# Designing a minibinder against a Corynebacterium DUF7426 family protein

The target is a DUF7426 family protein from Corynebacterium.

Target sequence: MRNTILVRAFTHAPDRTPSGGTLNPRTQQPTNWEATRMTDFGQLDEQLDEYDISFTFKGEDYKVTPSAEQVLEFHRDYYNARKSDEDSGMGVWKRVAPLLGSKFNPKTAKISGGILEQVMEAGATYSQLERLVSAVHFKYVQGDDLAKAYFETGELGKAVDILKQKNNASQQD

Starting binder sequence: SLLDKVEEARKIVESTNDPAIIDVMEFFLLRVLFMLRVSDDDSEDLRKTREAARKLREAIRRKRQ

Predicted starting complex, target first:
């Protein structure tokens, strides 16, 4: 196979996004080649989406795909804040703003640049900015379904319903 | 109102052991704390909301020990 190479390099690691990290018992088989068959995930760029975040406000389109580095930094900062159990509301803005090309100044509590500044200049209320910021956070932590539901409604009950539906689908009860 | 939402969030936290739901409610708490920090101050509604936020934080803490 054209991809017959690969040492078996791989763990399974891969866990994969679907959280299904199926705790599949190691499927490593004996040392014959069946057990060492390389995993072919296909083309990395096959599923490219041009924009990761897209919304409209007052007739204008806003679109961005944060860089991989920005997303990794967001997750690092989010995970560290959770470990401290002392996360602040200011931290939410600081972590999310760069994903929208914006900057949060922790000394002045001001937001500048990027999509957040543009949306504020277009007249967004605090509540509308909060919905946007929260939806972006949910997208990178919880997933698109929750993020979209919250962006559209601003309702915590809708977010909880989405999570309950996912739990029911995986539990059979 | 914001107070009603904070109280609803606390009831949700108290009624579940699902860590994903608790994470969402904690994120909501952080938004509330930010709003309370930047608001002017001392209305009775804001005072009640601060107390409710404190209770929500305690409820989250109990679920995460």
């Amino acid at each position: 196979m054209r991809n017959t190479i690969l040492v078996r390099a791989f763990t399974h690691a891969p866990d994969r996004t679907p959280s299904g990290g199926t705790l599949n018992p190691r499927t490593q088989q004996p040392t014959n080649w069946e057990a060492t068959r390389m995993t072919d995930f296909g083309q990395l760029d096959e599923q490219l989406d041009e924009y990761d975040i897209s919304f409209t406000f007052k007739g204008e389109d806003y679109k961005v795909t944060p860089s991989a580095e920005q997303v990794l930094e967001f997750h690092r900062d989010y995970y560290n804040a959770r470990k401290s159990d002392e996360d602040s509301g200011m931290g939410v803005w600081k972590r999310v703003a760069p994903l929208l090309g914006s900057k949060f100044n922790p000394k002045t509590a001001k937001i500048s640049g990027g999509i957040l500044e543009q949306v504020m200049e277009a007249g967004a209320t605090y509540s509308q900015l909060e919905r946007l910021v929260s939806a972006v956070h949910f997208k990178y932590v919880q997933g698109d379904d929750l993020a979209k539901a919250y962006f559209e409604t601003g309702e915590l009950g809708k977010a909880v319903d989405i999570l309950k539906q996912k739990n029911n689908a995986s539990q059979q009860d | 109102s914001l107070l009603d939402k904070v109280e609803e969030a606390r009831k949700i936290v108290e009624s579940t052991n699902d860590p994903a739901i608790i994470d969402v409610m904690e994120f909501f708490l952080l938004r509330v704390l930010f709003m309370l920090r930047v608001s002017d101050d001392d209305s009775e509604d804001l005072r009640k909301t601060r107390e409710a936020a404190r209770k929500l934080r305690e409820a989250i803490r109990r679920k995460r020990q």

All structures and binding outcomes here are computed predictions, with no measurement behind them.

## Helix 1 near the target's Gly154

What does K5Q, which removes a positive charge from the binder's helix 1, do? Predicted binding is essentially unchanged. Lys5 only grazes the target's Gly154, and the glutamine has no well-defined position, so there seems to be little to lose here. The starting design remains the parent sequence, the best so far and the one from which the next mutant is made.

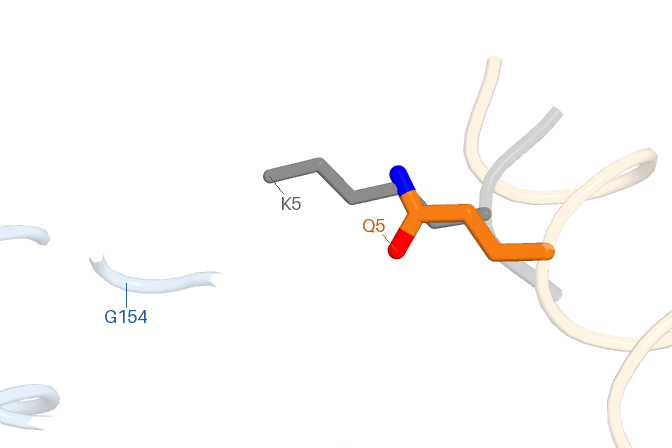
K5Q beside the target's Gly154, with the old side chain in gray, the new one in orange and the target in blue. Throughout, dashed lines are the polar contacts of just the one model drawn; the text goes by what most predictions agree on, which may be fewer bonds.

What if K5R keeps the charge at that position? This mutant also ranks about level with the parent sequence and is not kept. Arginine cannot be placed reliably either, which suggests that the neighborhood of the target's Gly154 offers it no firm partner.

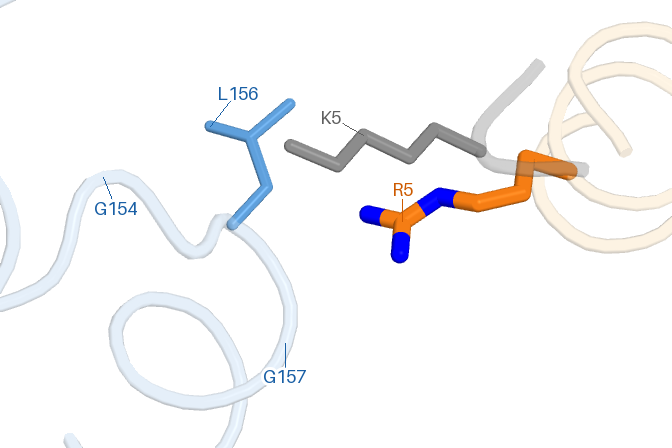
K5R with the target's Gly154, Leu156 and Gly157.

## Along helix 2

How does R31Q, a neutral amide in place of an arginine in helix 2, fare? Predicted binding is improved. Arg31 lies against the target's Glu130, forms a salt bridge with it, and hydrogen-bonds to Ser134 and Tyr150. Gln31 gives up the salt bridge and the Tyr150 bond, keeps the Ser134 bond and adds one to the target's Trp93. Burying a charge is costly even when it is paired, so a shorter, neutral side chain may suit this site better. R31Q enters the parent sequence.

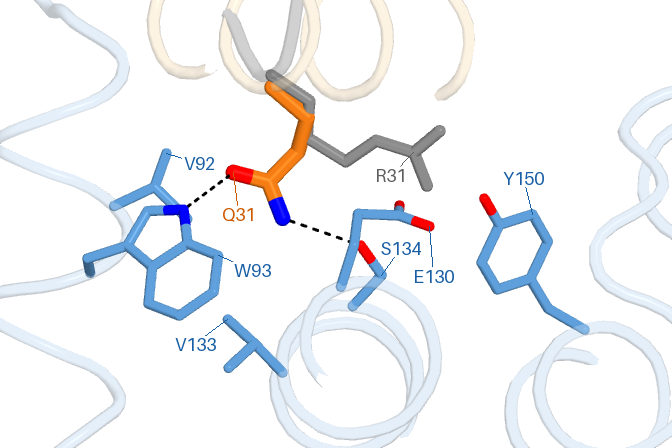
R31Q among the target's Trp93, Glu130, Ser134 and Tyr150.

What follows when A20L enlarges a side chain near the start of helix 2? The mutant ranks worse and is dropped. Ala20 rests against the target's Leu163, whereas leucine only brushes Leu163 and Asn167. A methyl group apparently fits this spot more closely than a longer, branched chain.

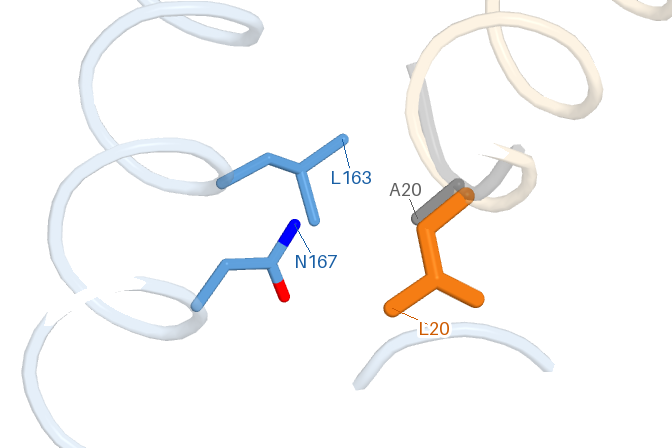
A20L next to the target's Leu163 and Asn167.

At the other end of helix 2, does R37M make a difference? Predicted binding stays about the same, and Arg37 is retained. Both side chains lie against the target's Met90, so the contact probably depends on the nonpolar stretch they share more than on the charge.

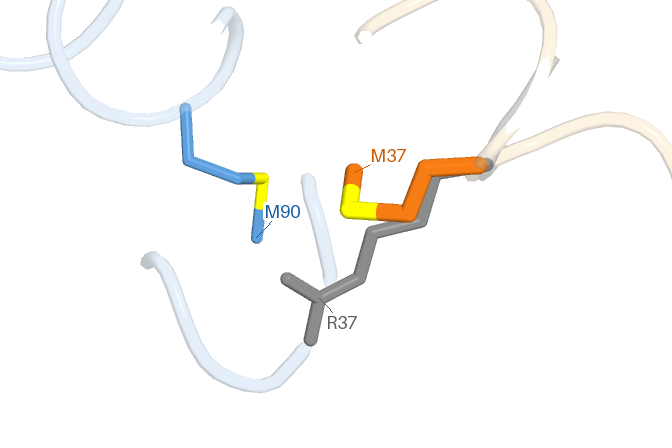
R37M beside the target's Met90.

What happens when L30F puts an aromatic ring in the middle of helix 2? Predicted binding is reduced. Leu30 fits against the target's loop residues Asp87 and Ser88 and the helical Val92, but phenylalanine keeps only the Asp87 contact. The flat, rigid ring seems a poorer match for this surface, and leucine stays.

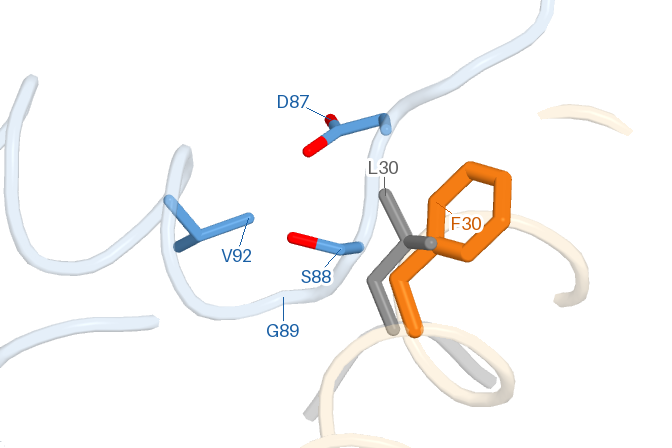
L30F with the target's Asp87, Ser88, Gly89 and Val92.

One turn along, how does F34I, which trades a ring for an aliphatic chain, compare? It is inferior by the score and is set aside. Phe34 nestles among the target's Gly89, Met90, Trp93, Phe104 and Tyr126, while the isoleucine's placement is uncertain. Hydrophobicity alone is probably not enough for this aromatic pocket, which may need the reach and broad face of a ring.

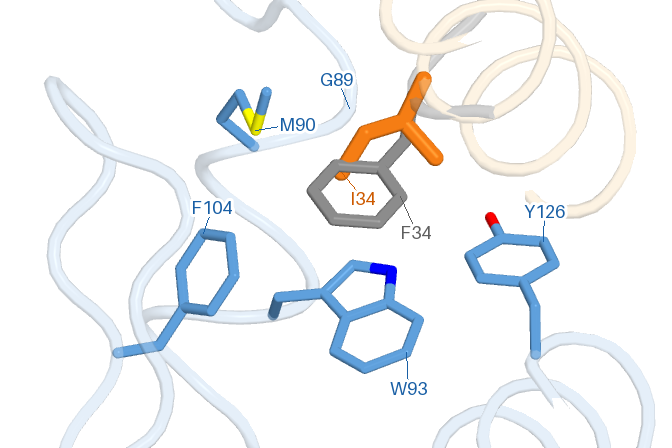
F34I among the target's Gly89, Met90, Trp93, Phe104 and Tyr126.

What is the effect of D23I, a nonpolar residue in place of an acid early in helix 2? The mutant is predicted to bind worse. Asp23 forms a salt bridge with the target's Arg82, which isoleucine cannot do, and the new side chain settles into no clear position. The lost charge pair is the likely cost, and Asp23 remains.

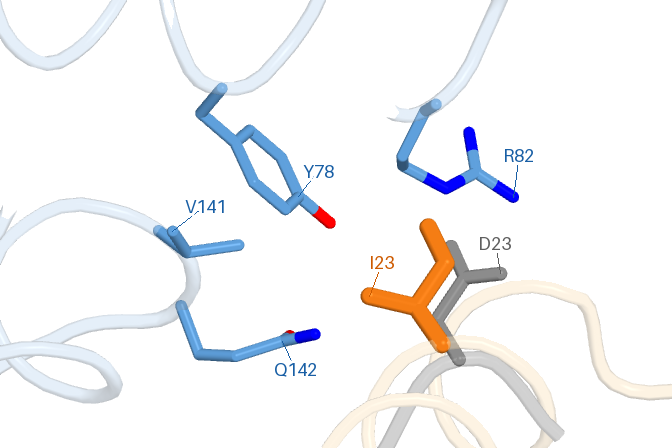
D23I with the target's Tyr78, Arg82, Val141 and Gln142.

Where does F27H, a smaller and more polar ring in the middle of helix 2, rank? It ranks far better than the parent sequence. His27 preserves the phenylalanine's contacts with the target's Val92, Ser134, His137 and Phe138, and adds a hydrogen bond to Ser134. A ring that fills the site while also satisfying the serine hydroxyl is a plausible source of the gain.

Shifts elsewhere may contribute. The binder's Leu30 moves from the target's Asp87 to Glu86, the binder's Arg57 comes against Asp87, and the binder's Val24 loses touch with the target's Leu163. F27H joins R31Q in the parent sequence.

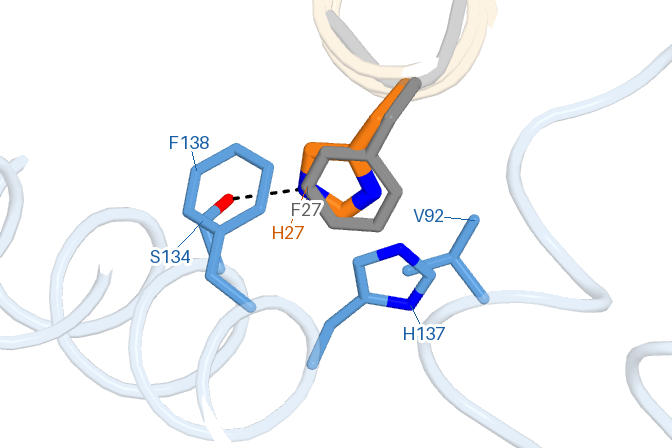
F27H among the target's Val92, Ser134, His137 and Phe138.

What comes of trimming a side chain one turn earlier with V24A? Predicted binding is reduced, so valine stays. Alanine still meets the target's Phe138 and Gln142 and also reaches Leu156, while the binder's Lys5 and Leu30 gain contacts with the target's Glu155 and Asp87, respectively. However, the binder's Ala20 and Ile21 both lose the target's Leu163, and the binder's Asp18 loses its hydrogen bond to Asn167. The smaller residue may let the helix settle differently, loosening its first turn from the target.

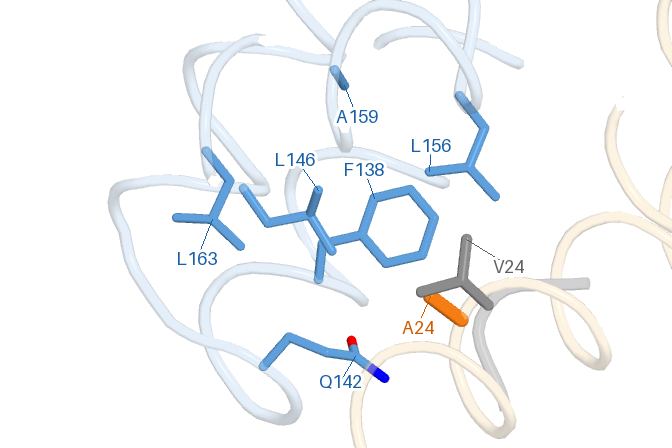
V24A with the target's Phe138, Gln142, Leu156 and Leu163.

How does the design respond to F34Y, which adds a hydroxyl to the ring? It is predicted to bind far worse, and the substitution is discarded. Tyrosine keeps the target's Gly89, Met90 and Tyr126 but loses Trp93 and Phe104. The binder's Leu30 also slips from the target's Glu86 back to Asp87, with which the binder's Arg57 loses contact. The hydroxyl gains no hydrogen bond to the target and probably keeps the ring from seating in the nonpolar pocket.

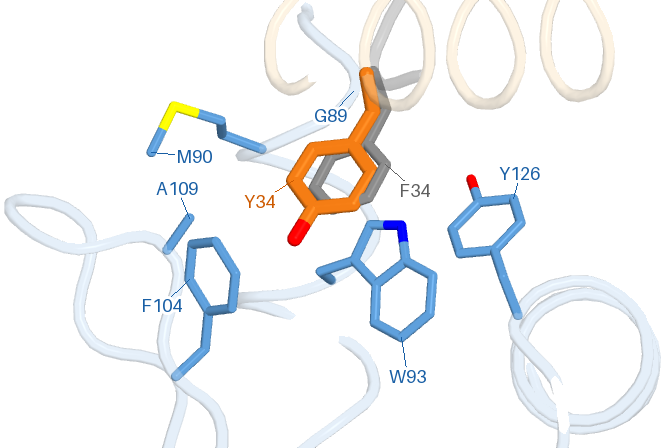
F34Y among the target's Gly89, Met90, Trp93, Phe104 and Tyr126.

## Helix 3 and the target's acidic loop

What does reversing a charge on helix 3 with R57E do? The mutant ranks worse and is not carried forward. Arg57 hydrogen-bonds to the backbone of the target's Glu86 and lies along Asp87. Glutamate makes no lasting contact and is probably repelled by this acidic loop. The binder's Leu30 again moves from Glu86 to Asp87, and a new salt bridge between the binder's Glu26 and the target's Arg82 evidently does not make up the loss.

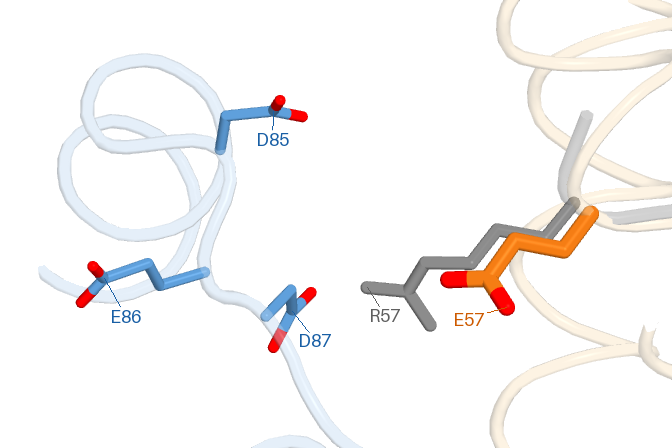
R57E near the target's Asp85, Glu86 and Asp87.

Does the uncharged R57Y behave differently? No, it too is inferior by the score, and Arg57 stays. Tyrosine holds neither of the arginine's contacts with the target's Glu86 and Asp87, and the binder's Leu30 makes the same shift. Repulsion cannot explain both mutants, so their shared cost is more likely the loss of the arginine's hold on the loop.

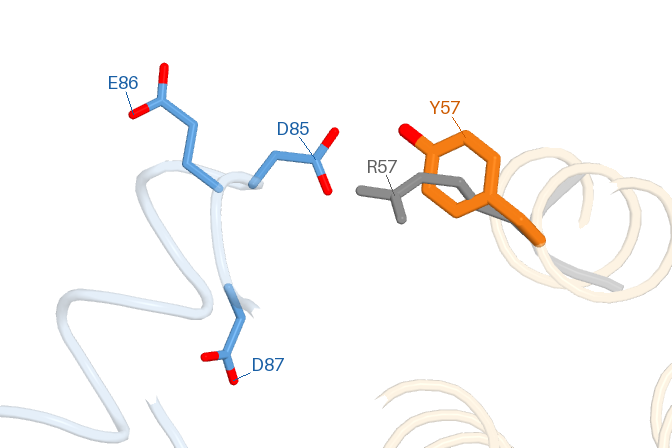
R57Y near the target's Asp85, Glu86 and Asp87.

## Across the binder's three helices

What does the longer side chain of V38M bring to the far end of helix 2? Predicted binding is about unchanged, and the parent sequence keeps valine. Val38 only skims the target's Met90 and Ala109. Methionine makes fuller contact with both, and the binder's Leu33 picks up the target's Ser88. The contacts do not explain why this earns nothing.

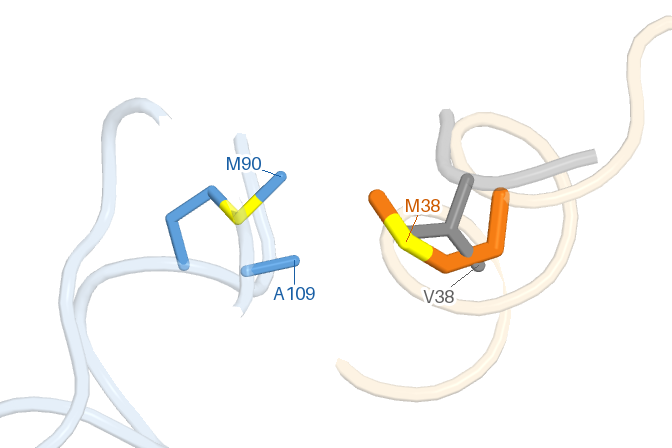
V38M beside the target's Met90 and Ala109.

How does enlarging position 24 of helix 2 with V24L turn out? The mutant is predicted to bind worse and is dropped. Leucine keeps the target's Phe138, loses Gln142 and reaches Leu156, Ala159, Val160 and Leu163, while the binder's His27 gains a hydrogen bond to the target's His137. These wider contacts do not account for the result. Since alanine also ranks below valine, the site may favor valine's intermediate size and shape.

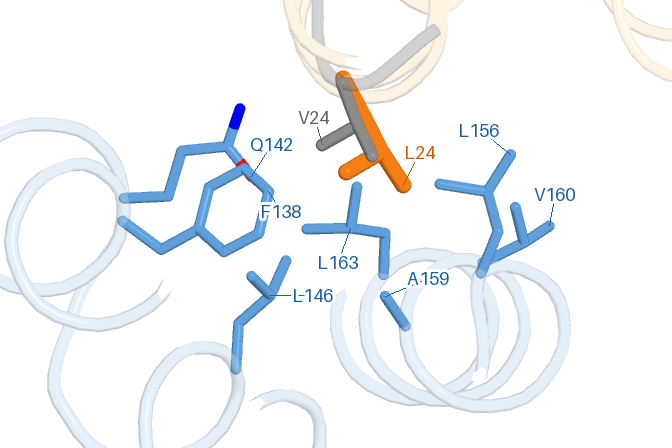
V24L with the target's Phe138, Gln142, Leu156, Ala159, Val160 and Leu163.

What about F34N, a small amide in place of the ring on helix 2? Predicted binding is reduced, and Phe34 is retained. Asparagine touches the target's Gly89 and hydrogen-bonds to the backbone of Gly89 and Met90, but gives up Trp93, Phe104 and Tyr126. Elsewhere on the binder, Gln31 loses its bond to the target's Ser134, Arg57 loses the target's Asp87, and Leu30 shifts there from Glu86. Backbone hydrogen bonds appear to be a poor exchange for a filled aromatic pocket.

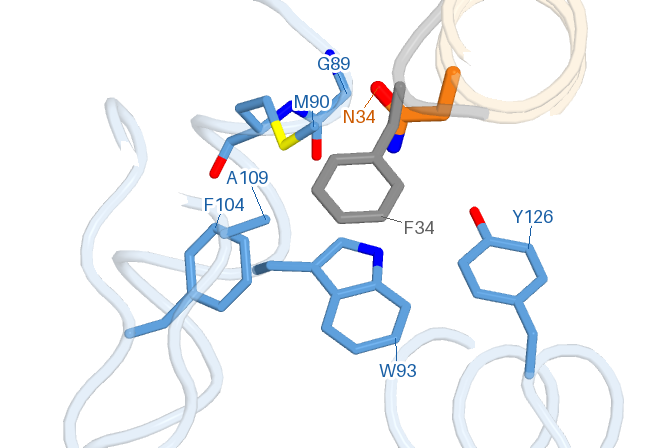
F34N among the target's Gly89, Met90, Trp93, Phe104 and Tyr126.

Does I12M, a more flexible nonpolar side chain on helix 1, alter the ranking? The mutant comes out about level, leaving the parent sequence as it is. Isoleucine and methionine both rest against the target's Val160, and either seems adequate for that contact.

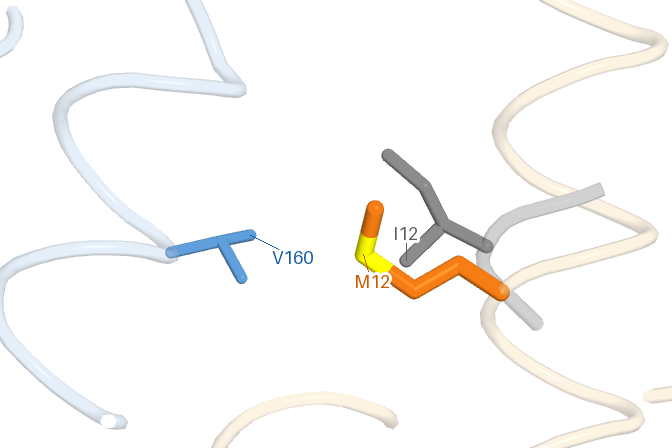
I12M beside the target's Val160.

What results from R61V, a short nonpolar residue in place of an arginine on helix 3? It ranks worse and is not adopted. Arg61 forms a salt bridge with the target's Asp85, whereas valine has no persistent contact. The binder's Arg57 also loses the target's Asp87, and the binder's Leu30 returns to Asp87 from Glu86. Arg61 may therefore help hold the loop in position for its neighbors.

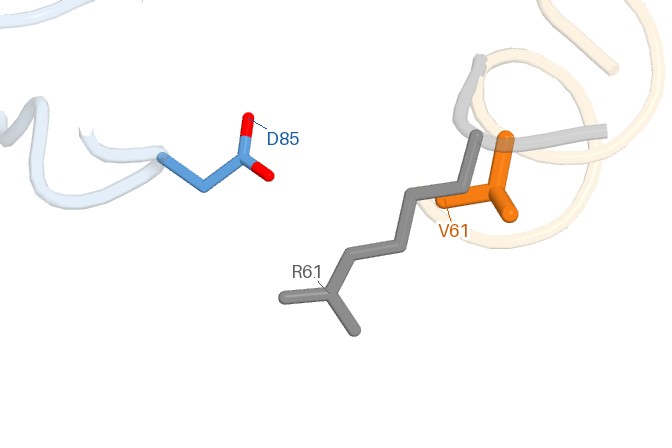
R61V near the target's Asp85.

## The interface as a whole

The best design carries F27H/R31Q. It ranks far better than the starting design, and its interface is predicted with confidence.

Final binder sequence: SLLDKVEEARKIVESTNDPAIIDVMEHFLLQVLFMLRVSDDDSEDLRKTREAARKLREAIRRKRQ

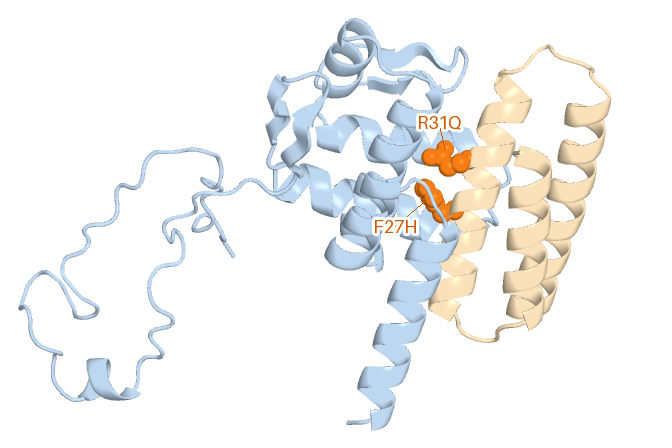
The final complex, with the target in pale blue, the binder in pale orange and the F27H/R31Q side chains as orange spheres.

Helix 2 carries most of the modelled interface. Facing the target's Ser134, the predictions favor side chains that combine close fit with hydrogen bonding: histidine at binder position 27 and glutamine at 31. At 34 they favor phenylalanine for the pocket lined by the target's Trp93, Phe104 and Tyr126. The nonpolar binder positions appear sensitive to size and shape, with alanine preferred at 20, valine at 24 and leucine at 30.

Around this core, the predictions favor complementary charges: the binder's Asp23 for the target's Arg82, and the binder's Arg57 and Arg61 for the target's loop from Asp85 to Asp87. Binder positions 5, 12, 37 and 38 tolerate the substitutions tried, without gain.

The predictions argue against removing those complementary charges, adding bulk at 20, 24 or 30, shrinking 24, and replacing Phe34, above all with tyrosine. They favor a side chain matched to its site in shape and polarity over one that simply touches more of the target.